# Fitting a minibinder to a Streptomyces protein

Let's begin with the surface that the binder covered: a patch of largely polar helical side chains, bordered by loops rich in tryptophan and by another loop bearing tyrosine and methionine. It belonged to our target, a mycothiol-dependent maleylpyruvate isomerase metal-binding domain-containing protein from Streptomyces. Every structure and binding outcome here was computed rather than measured.

The target sequence, possibly a single domain: MTLSWHELVTAATDSATALLEKSEGDWSRPAGTLEWSCQQTVSHLSQAVTGYAGLLIAQPKDRYITLMTHIDAGAPADAKAEGIRIAGRMLAGVVRETSPEARAWHPWGTSDVAGFSAMAVTELLLHSRDIALTFGLDWEPSDELCAPVLERIFPGAPTGHGAAETLLWSTGRGDLPGLERPAGWRWYGDVR

The starting minibinder, 63 residues long: MTRKEELLKIAEEIAEQYKKDFLGSDSNIKKVYVEVFSKSEDNAAVAVVLEDEDGEEYINFLE

Modelled complex:
């Protein structure tokens, strides 16, 4: 019953795409509680996900990739969502075909297929949610998608709570009973 | 090191890579810079931004 990383990336992509397709309104507004706009957020999401695919393909030791992506600000919501679907499905394919022994540079330390996949799932679920919240769509990611992410890239996350609410807390987006939100958050994709 | 300081260090390294890769080349990229969206030293958002000839942004927020 455990989903593989490429299946988790696919499920997160489908969730993100579904939310973005329903997102109607002024994309210049801030995404959720972020200080950056919905448009900046969706463009960043395309780069983050495509970037992870590029990192797994090129496997650089000491640099990021030279490929940059952009979601056209003038595109309608369904075309923006299509762009994210493209990035997410490309990443899922790369994840499926890439050896678990592969290593690539990441700003927080050298990472692997599982690390990049977990970071991608986080980006897809949370940034699509950020945008969706601005447009009045009340949505939370499933515990099934969030639990493997927490295990891989948030090893110090609190226990005893639902995985989705723990991931939201771990990324500064939500509360947990009896705990203050972290002043700053970070993830741990590096291979240990 | 604060979260802001960590993000700035990484962002400047990436920005320097992009300056070498794109500025003074055949690309249409005219600017590469780091932008800080900061509420405090402990709650910062940092981006590497590339701007093309038409003012379009290619943006990568560090998280």
């Amino acid at each position: 019953m455990t989903l593989s990383w490429h299946e988790l990336v696919t499920a997160a992509t489908d969730s993100a795409t579904a939310l973005l397709e329903k997102s109607e309104g002024d994309w210049s507004r801030p995404a959720g509680t972020l200080e950056w706009s919905c448009q900046q957020t969706v463009s960043h999401l395309s780069q983050a996900v495509t970037g992870y695919a590029g990192l797994l393909i090129a496997q650089p030791k000491d640099r990021y990739i030279t490929l940059m992506t952009h979601i056209d600000a003038g595109a309608p919501a369904d075309a923006k969502a299509e762009g994210i679907r493209i990035a997410g499905r490309m990443l899922a394919g790369v994840v499926r075909e890439t050896s678990p022994e592969a290593r690539a540079w990441h700003p927080w330390g050298t990472s692997d297929v599982a690390g990049f996949s977990a970071m991608a799932v986080t980006e897809l679920l949370l940034h699509s949610r950020d945008i969706a919240l601005t447009f009045g769509l009340d949505w939370e990611p499933s515990d099934e998608l969030c639990a493997p992410v927490l295990e891989r890239i948030f090893p110090g996350a609190p226990t005893g709570h639902g995985a989705a609410e723990t991931l939201l807390w771990s990324t500064g987006r939500g509360d947990l009973p009896g705990l203050e939100r972290p002043a700053g958050w970070r993830w741990y994709g590096d291979v240990r | 090191m604060t979260r802001k300081e960590e993000l700035l260090k990484i962002a400047e390294e990436i920005a320097e890579q992009y300056k070498k890769d794109f500025l003074g080349s055949d690309s249409n990229i005219k600017k590469v810079y780091v932008e800080v969206f900061s509420k405090s030293e402990d709650n910062a958002a940092v981006a590497v931004v590339l701007e093309d000839e038409d003012g379009e942004e290619y943006i990568n927020f560090l998280e």

In the starting model, the binder's first helix lay against the target's Trp105, Pro107, Trp108 and Tyr64. Its third strand ran past the target's Met68, Gln40 and His44, and its chain ended beside the target's Glu123 and His127.

## Ala45→Ser and Glu63→His

Our first candidate combined Ala45→Ser, in the binder's second strand, with Glu63→His, at its C-terminus. It was predicted to bind better than the start.

Glu63 had hydrogen-bonded to the target's His127, but put a negative charge beside the target's Glu123. His63 instead hydrogen-bonded to target residues His44, Glu123 and His127, bonded through its backbone to Trp108 and Trp187, and rested against Trp185 and Trp187. Ser45 also met the target's Trp36, where alanine had made no lasting contact. Trading repulsion for hydrogen bonds seemed the likelier explanation, though neither mutation was tried alone. Both were kept.

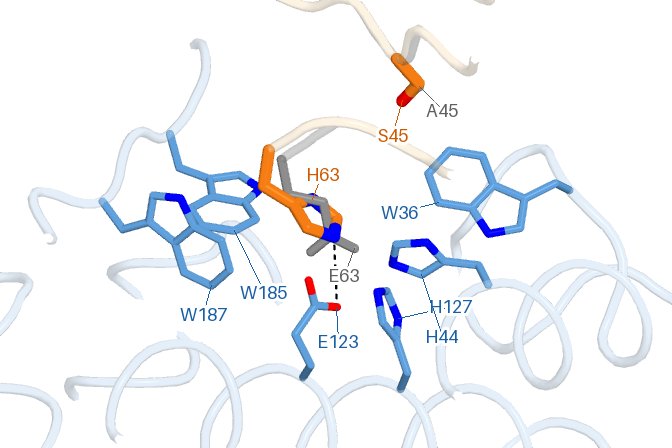
Glu63→His and Ala45→Ser, with old side chains in gray, new ones in orange, and the target's Trp36, His44, Glu123, His127, Trp185 and Trp187 in blue. In every panel, a dashed line is a polar contact in that particular model; the discussion ignores those that don't recur across predictions.

## Ile10→Phe and Lys39→Arg

With Ile10→Phe in the helix and Lys39→Arg in the first strand, binding was predicted to be weaker than for the best design so far.

Phenylalanine lay against the target's Pro107 and Trp108, as isoleucine had. Arg39 added a salt bridge to the target's Glu35 and a hydrogen bond to its Thr33 backbone. However, the binder's Arg3 slipped away from the target's Trp108 and Arg186, perhaps because the bulky ring disturbed the helix's seating. Both mutations were dropped.

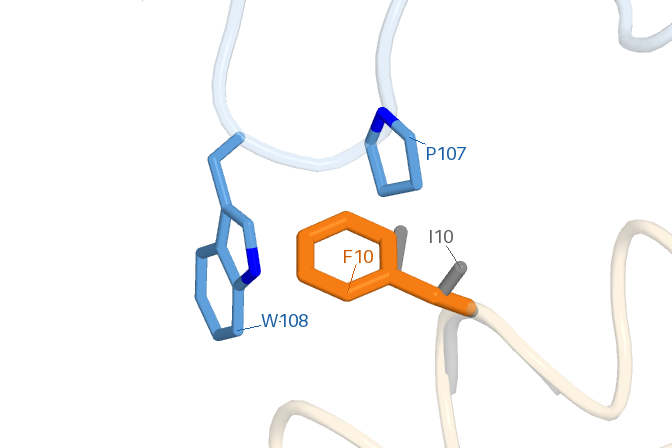
Ile10→Phe beside the target's Pro107 and Trp108.

## Leu7→Val and Ile10→Val

Shortening two helix side chains, through Leu7→Val and Ile10→Val, left predicted binding about the same.

Both valines still reached the target's Trp108, and Val10 its Pro107, although the binder's Arg3 lost a hydrogen bond to the target's Trp185 backbone. This patch apparently tolerated smaller hydrophobic groups. The best design so far stayed as it was.

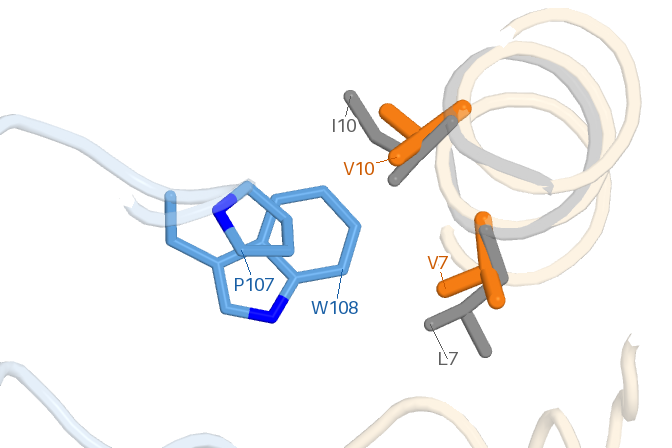
Leu7→Val and Ile10→Val with the target's Pro107 and Trp108.

## Ile59→Lys and Asn60→Ser

A candidate with Ile59→Lys and Asn60→Ser, neighbors in the third strand, was predicted to bind far worse and was discarded.

Ile59 had nestled against the target's Gln40 and His44, and Asn60 against its Gln47. The mutant could not be placed reliably, leaving no new contacts to inspect. One possibility was that a long, charged lysine suited this close-fitting stretch poorly.

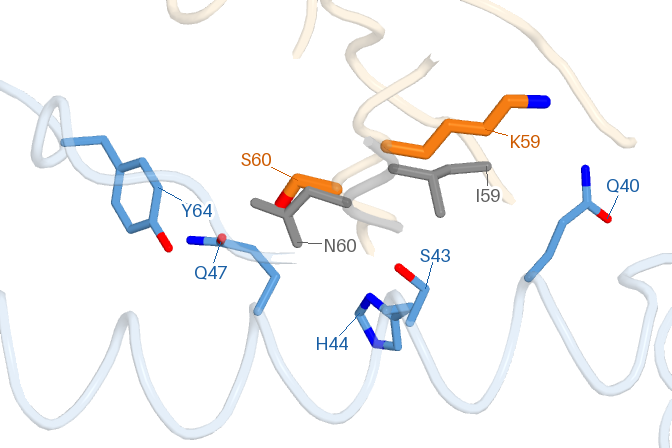
Ile59→Lys and Asn60→Ser near the target's Gln40, Ser43, His44, Gln47 and Tyr64.

## Asp21→His and Tyr58→Val

Asp21→His in the helix, together with Tyr58→Val in the third strand, gave much weaker predicted binding.

Asp21 had formed a salt bridge with the target's Arg63. Tyr58 had spread across the target's Met68, Thr69 and His70, hydrogen-bonding to that histidine. No trustworthy complex emerged, but removing a negative charge and a broad aromatic ring plausibly weakened both attachments. Neither mutation was kept.

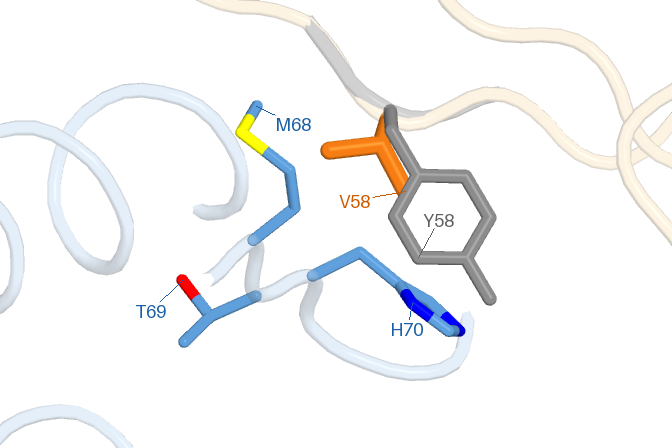
Tyr58→Val beside the target's Met68, Thr69 and His70.

## Ile10→Pro and His63→Pro

Next came Ile10→Pro in the helix and His63→Pro at the terminus. This candidate was predicted to bind worse and was set aside.

Pro10 still met the target's Pro107 and Trp108, though proline generally strains a helix, and the binder's Arg3 lost contact with that tryptophan. Pro63 retained only contact with the target's Trp187, giving up all of histidine's hydrogen bonds. Either proline could have contributed.

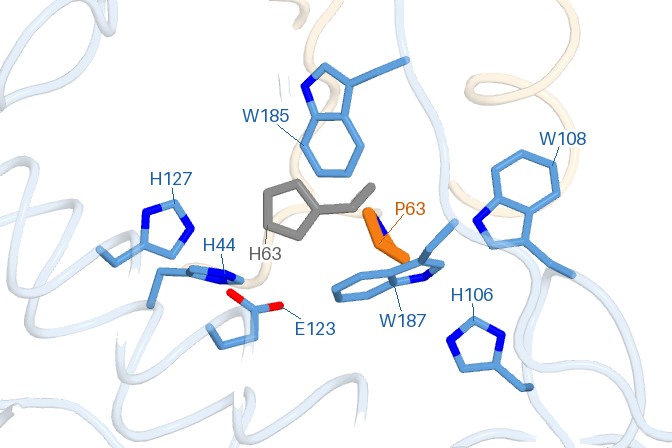
His63→Pro among the target's His44, Trp108, Glu123, His127, Trp185 and Trp187.

## Glu57→Tyr and His63→Met

Predicted binding became far worse with Glu57→Tyr in the third strand and His63→Met at the terminus, so neither went forward.

Glu57 had only grazed the target's Gln40, Ser43 and His70, whereas His63 had been extensively hydrogen-bonded. The new arrangement was too uncertain to read. Methionine's inability to replace histidine's polar interactions offered one explanation, and tyrosine's bulk another.

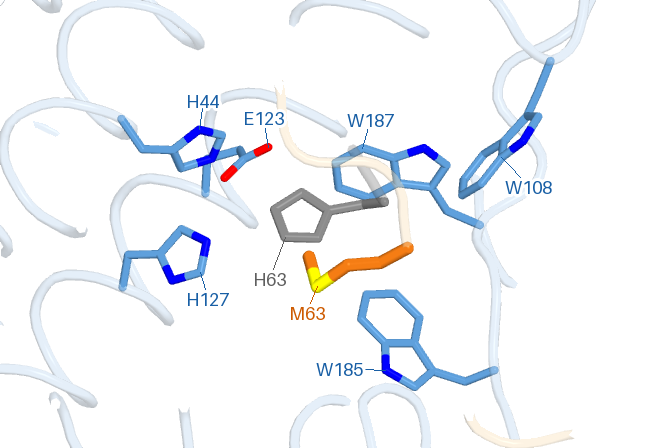
His63→Met with the target's His44, Trp108, Glu123, His127, Trp185 and Trp187.

## Asp21→Leu and Ile59→Tyr

The candidate pairing Asp21→Leu in the helix with Ile59→Tyr in the third strand was predicted to bind more weakly.

Tyr59 stayed against the target's Gln40 and His44 and added a hydrogen bond to the glutamine. Leu21 reached the target's Thr66 but gave up the salt bridge to its Arg63. The binder's Phe22 and Lys39 also lost their packing against the target's Met68 and Glu35, respectively. The losses seemingly outweighed the gains, and the pair was dropped.

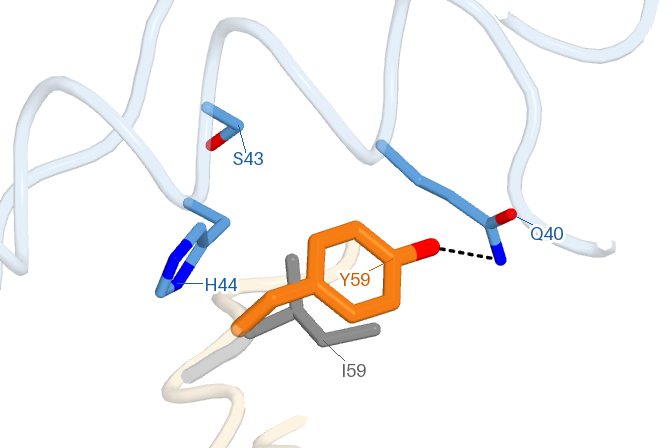
Ile59→Tyr beside the target's Gln40, Ser43 and His44.

## Arg3→Ile and Gln17→Trp

Two helix mutations, Arg3→Ile and Gln17→Trp, produced a candidate predicted to bind worse, and it was not retained.

Despite their shared positive charge, Arg3 had leaned on the target's Arg186, while also contacting its Trp108 and hydrogen-bonding to its Trp185 backbone. Isoleucine merely brushed Trp185. Trp17 covered the target's Arg63 and Tyr64 but lacked glutamine's hydrogen bond to the Tyr64 backbone. Hydrophobic bulk apparently did not repay the lost interactions.

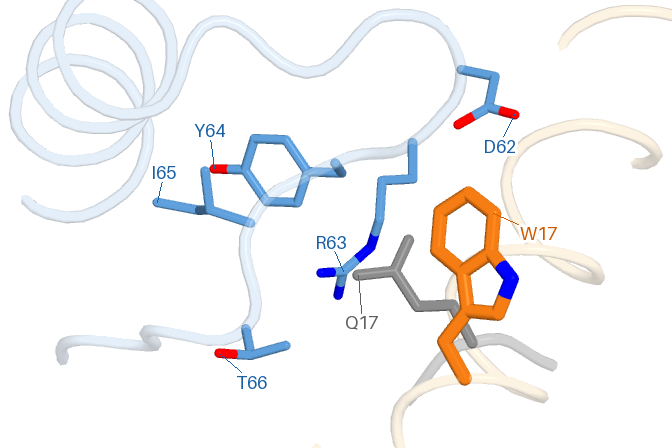
Gln17→Trp along the target's loop from Asp62 to Thr66.

## Phe37→Leu and His63→Pro

When Phe37→Leu in the first strand accompanied His63→Pro, the candidate was predicted to bind far more weakly and was rejected.

Phe37 had rested on the target's Glu35, and His63 had tied the terminus to the pocket around the target's Glu123. The mutant had no dependable placement. Notice that every candidate lacking His63 since its introduction had lost ground, suggesting that it mattered, although another mutation always came along.

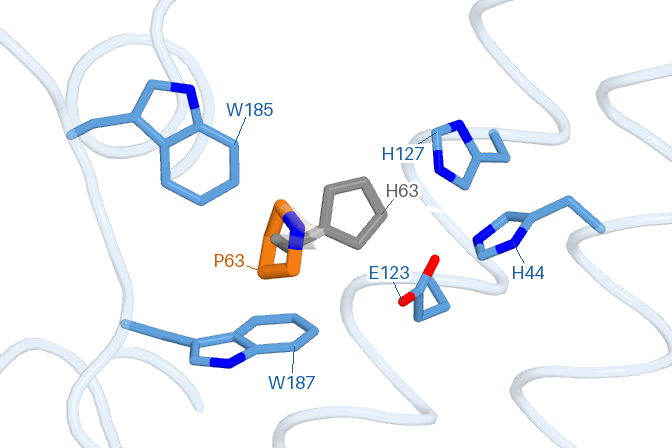
His63→Pro near the target's His44, Glu123, His127, Trp185 and Trp187.

## Leu7→Tyr and Asp42→Met

Leu7→Tyr in the helix and Asp42→Met in a loop worsened predicted binding, and both were left behind.

Tyr7 met the target's Trp108 as leucine had, and Met42, like aspartate, only skimmed the target's Ala183 and Gly184. The binder's Arg3 lost its contact with Trp108, but otherwise the contacts explained little.

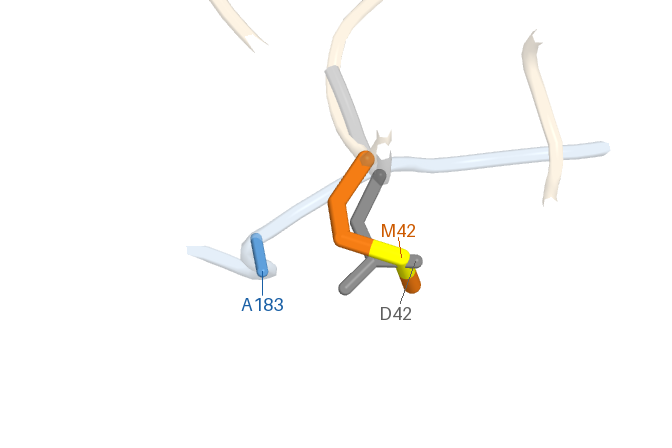
Asp42→Met beside the target's Ala183.

## Ile10→Lys and Tyr18→His

Two helix mutations, Ile10→Lys and Tyr18→His, gave a candidate predicted to bind more tightly. It became the best design so far.

Lys10 preserved the packing against the target's Pro107 and Trp108 and added a hydrogen bond to the Pro107 backbone. Lysine plausibly suited this spot by laying its carbon chain along the rings and offering its amino group to a carbonyl. Meanwhile, His18 made only glancing contact with the target's Tyr64, Ile65 and Met68, where tyrosine had sat against Tyr64 and Met68. The binder's Arg3 also lost its bond to the target's Trp185. The contacts thus pointed toward lysine, without separating the two effects.

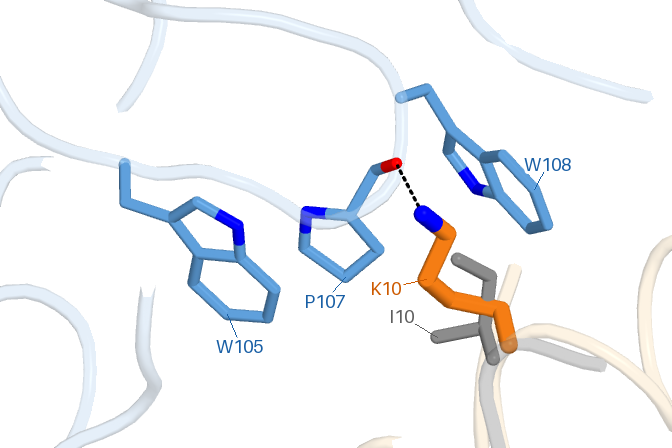
Ile10→Lys with the target's Trp105, Pro107 and Trp108.

## His18→Leu and Ser38→Tyr

Built on that design, a candidate with His18→Leu in the helix and Ser38→Tyr in the first strand was predicted to bind worse.

Of histidine's light contacts, Leu18 kept only the one with the target's Ile65. Tyr38, like serine, scarcely reached the target's Glu35. Such small differences offered no clear explanation. Neither mutation was adopted.

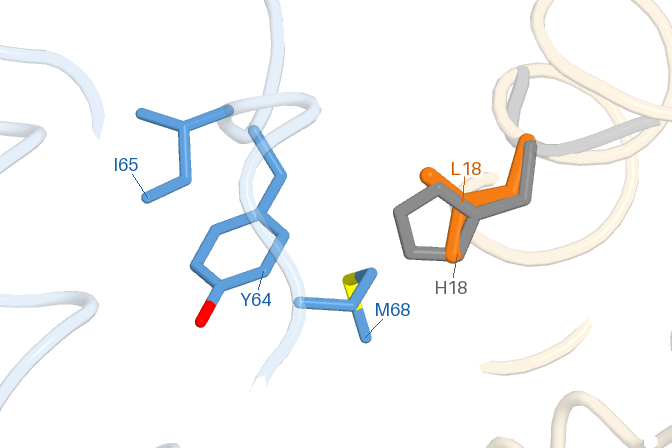
His18→Leu near the target's Tyr64, Ile65 and Met68.

## Gln17→Tyr and His18→Phe

Adjacent helix mutations, Gln17→Tyr and His18→Phe, weakened predicted binding and were not kept.

Tyr17 lay against the target's Arg63, as glutamine had, and hydrogen-bonded to its Asp62 backbone. Phe18 restored packing against the target's Tyr64 and Met68. Yet the binder's Asp21 lost its salt bridge to Arg63, which may have cost more than the rings gained.

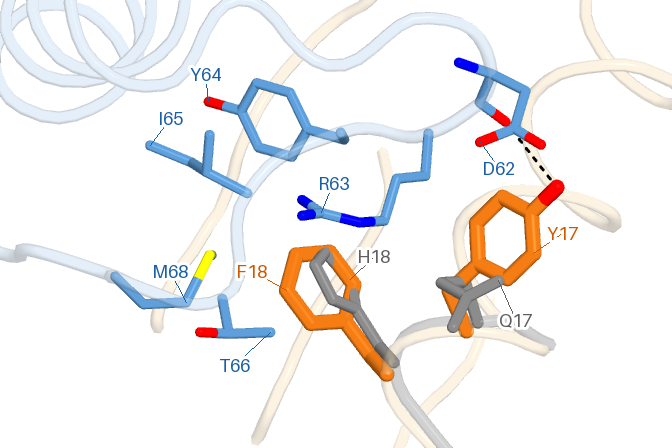
Gln17→Tyr and His18→Phe beside the target's Asp62, Arg63, Tyr64 and Met68.

## Lys10→Trp and Glu57→His

With Lys10→Trp in the helix and Glu57→His in the third strand, the candidate was predicted to bind far worse and was discarded.

In the best design so far, Lys10 hydrogen-bonded to the target's Pro107 backbone, and Glu57 to its Gln40. The mutant's position was unresolved, so lost bonds and crowding by tryptophan remained only possible causes.

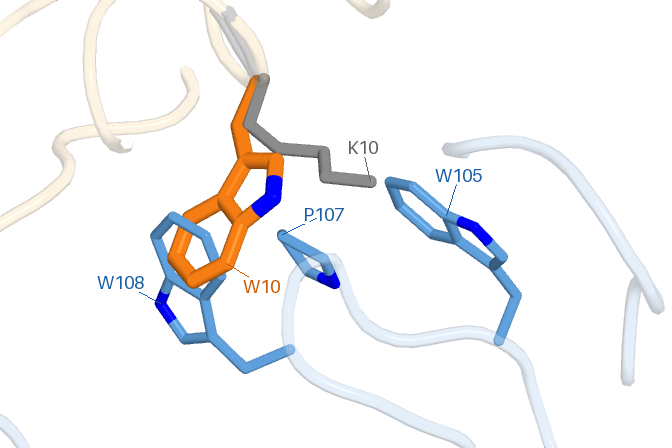
Lys10→Trp, with the candidate laid onto the earlier design's pose, near the target's Trp105, Pro107 and Trp108.

## Lys9→Glu and Asp42→Glu

A candidate carrying Lys9→Glu in the helix and Asp42→Glu in a loop was predicted to bind better, and both mutations were kept.

Position 9 had no persistent target contact before or after. Glu42, one carbon longer than aspartate, settled against the target's Ala183, which Asp42 had only brushed. The added reach may have helped, as might the change in charge at position 9.

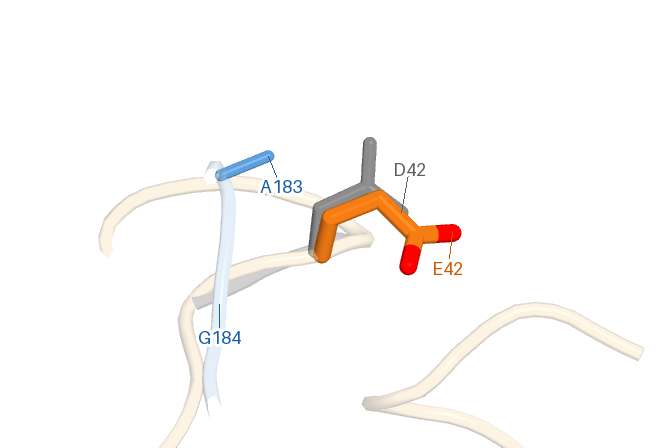
Asp42→Glu beside the target's Ala183 and Gly184.

## What this target wanted from a binder

That candidate was the best overall, combining Lys9→Glu, Ile10→Lys, Tyr18→His, Asp42→Glu, Ala45→Ser and Glu63→His. It was predicted to bind far better than the start, with a confidently modelled interface.

Its sequence: MTRKEELLEKAEEIAEQHKKDFLGSDSNIKKVYVEVFSKSEENASVAVVLEDEDGEEYINFLH

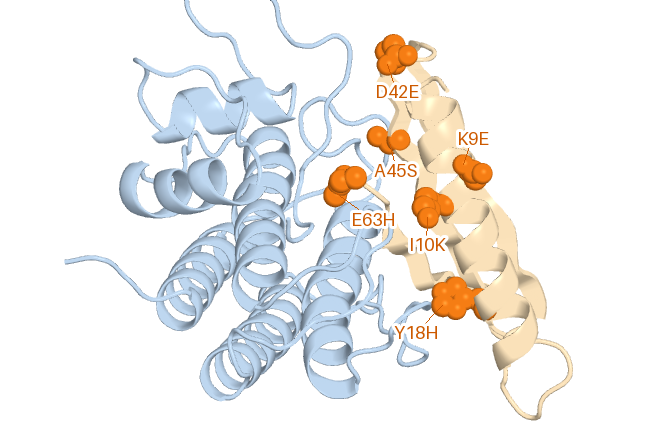
The whole final complex, with the target in pale blue, the binder in pale orange, and side chains that differ from the start as orange spheres.

So what did the predictions favor? Because mutations came in pairs, each lesson was an inference. The strongest was histidine at binder position 63, hydrogen-bonding to the target's Glu123 and His127 amid its tryptophans. Leading up to it, the binder's Tyr58, Ile59, Asn60 and Phe61 supplied aromatic, branched and polar groups across the target's Met68, His70, Gln40 and His44.

Along the binder's helix, the predictions favored Arg3 near the target's Trp185, an aliphatic residue at position 7 against its Trp108, and Lys10 for both packing and hydrogen bonding at its Pro107. They also favored the binder's polar Gln17 and acidic Asp21 facing the target's Arg63. Binder residues Glu42 and Ser45 added modest contacts, while Glu9 and His18 came along without a clear role at the interface.

Finally, the predictions argued against glutamate, proline or methionine at position 63, aromatic rings or proline at position 10, shrinking Tyr58, replacing Ile59 with lysine or tyrosine, and removing the charge of Asp21. Extra bulk repeatedly failed to improve predicted binding, and the favored designs paired close packing with well-matched polar partners.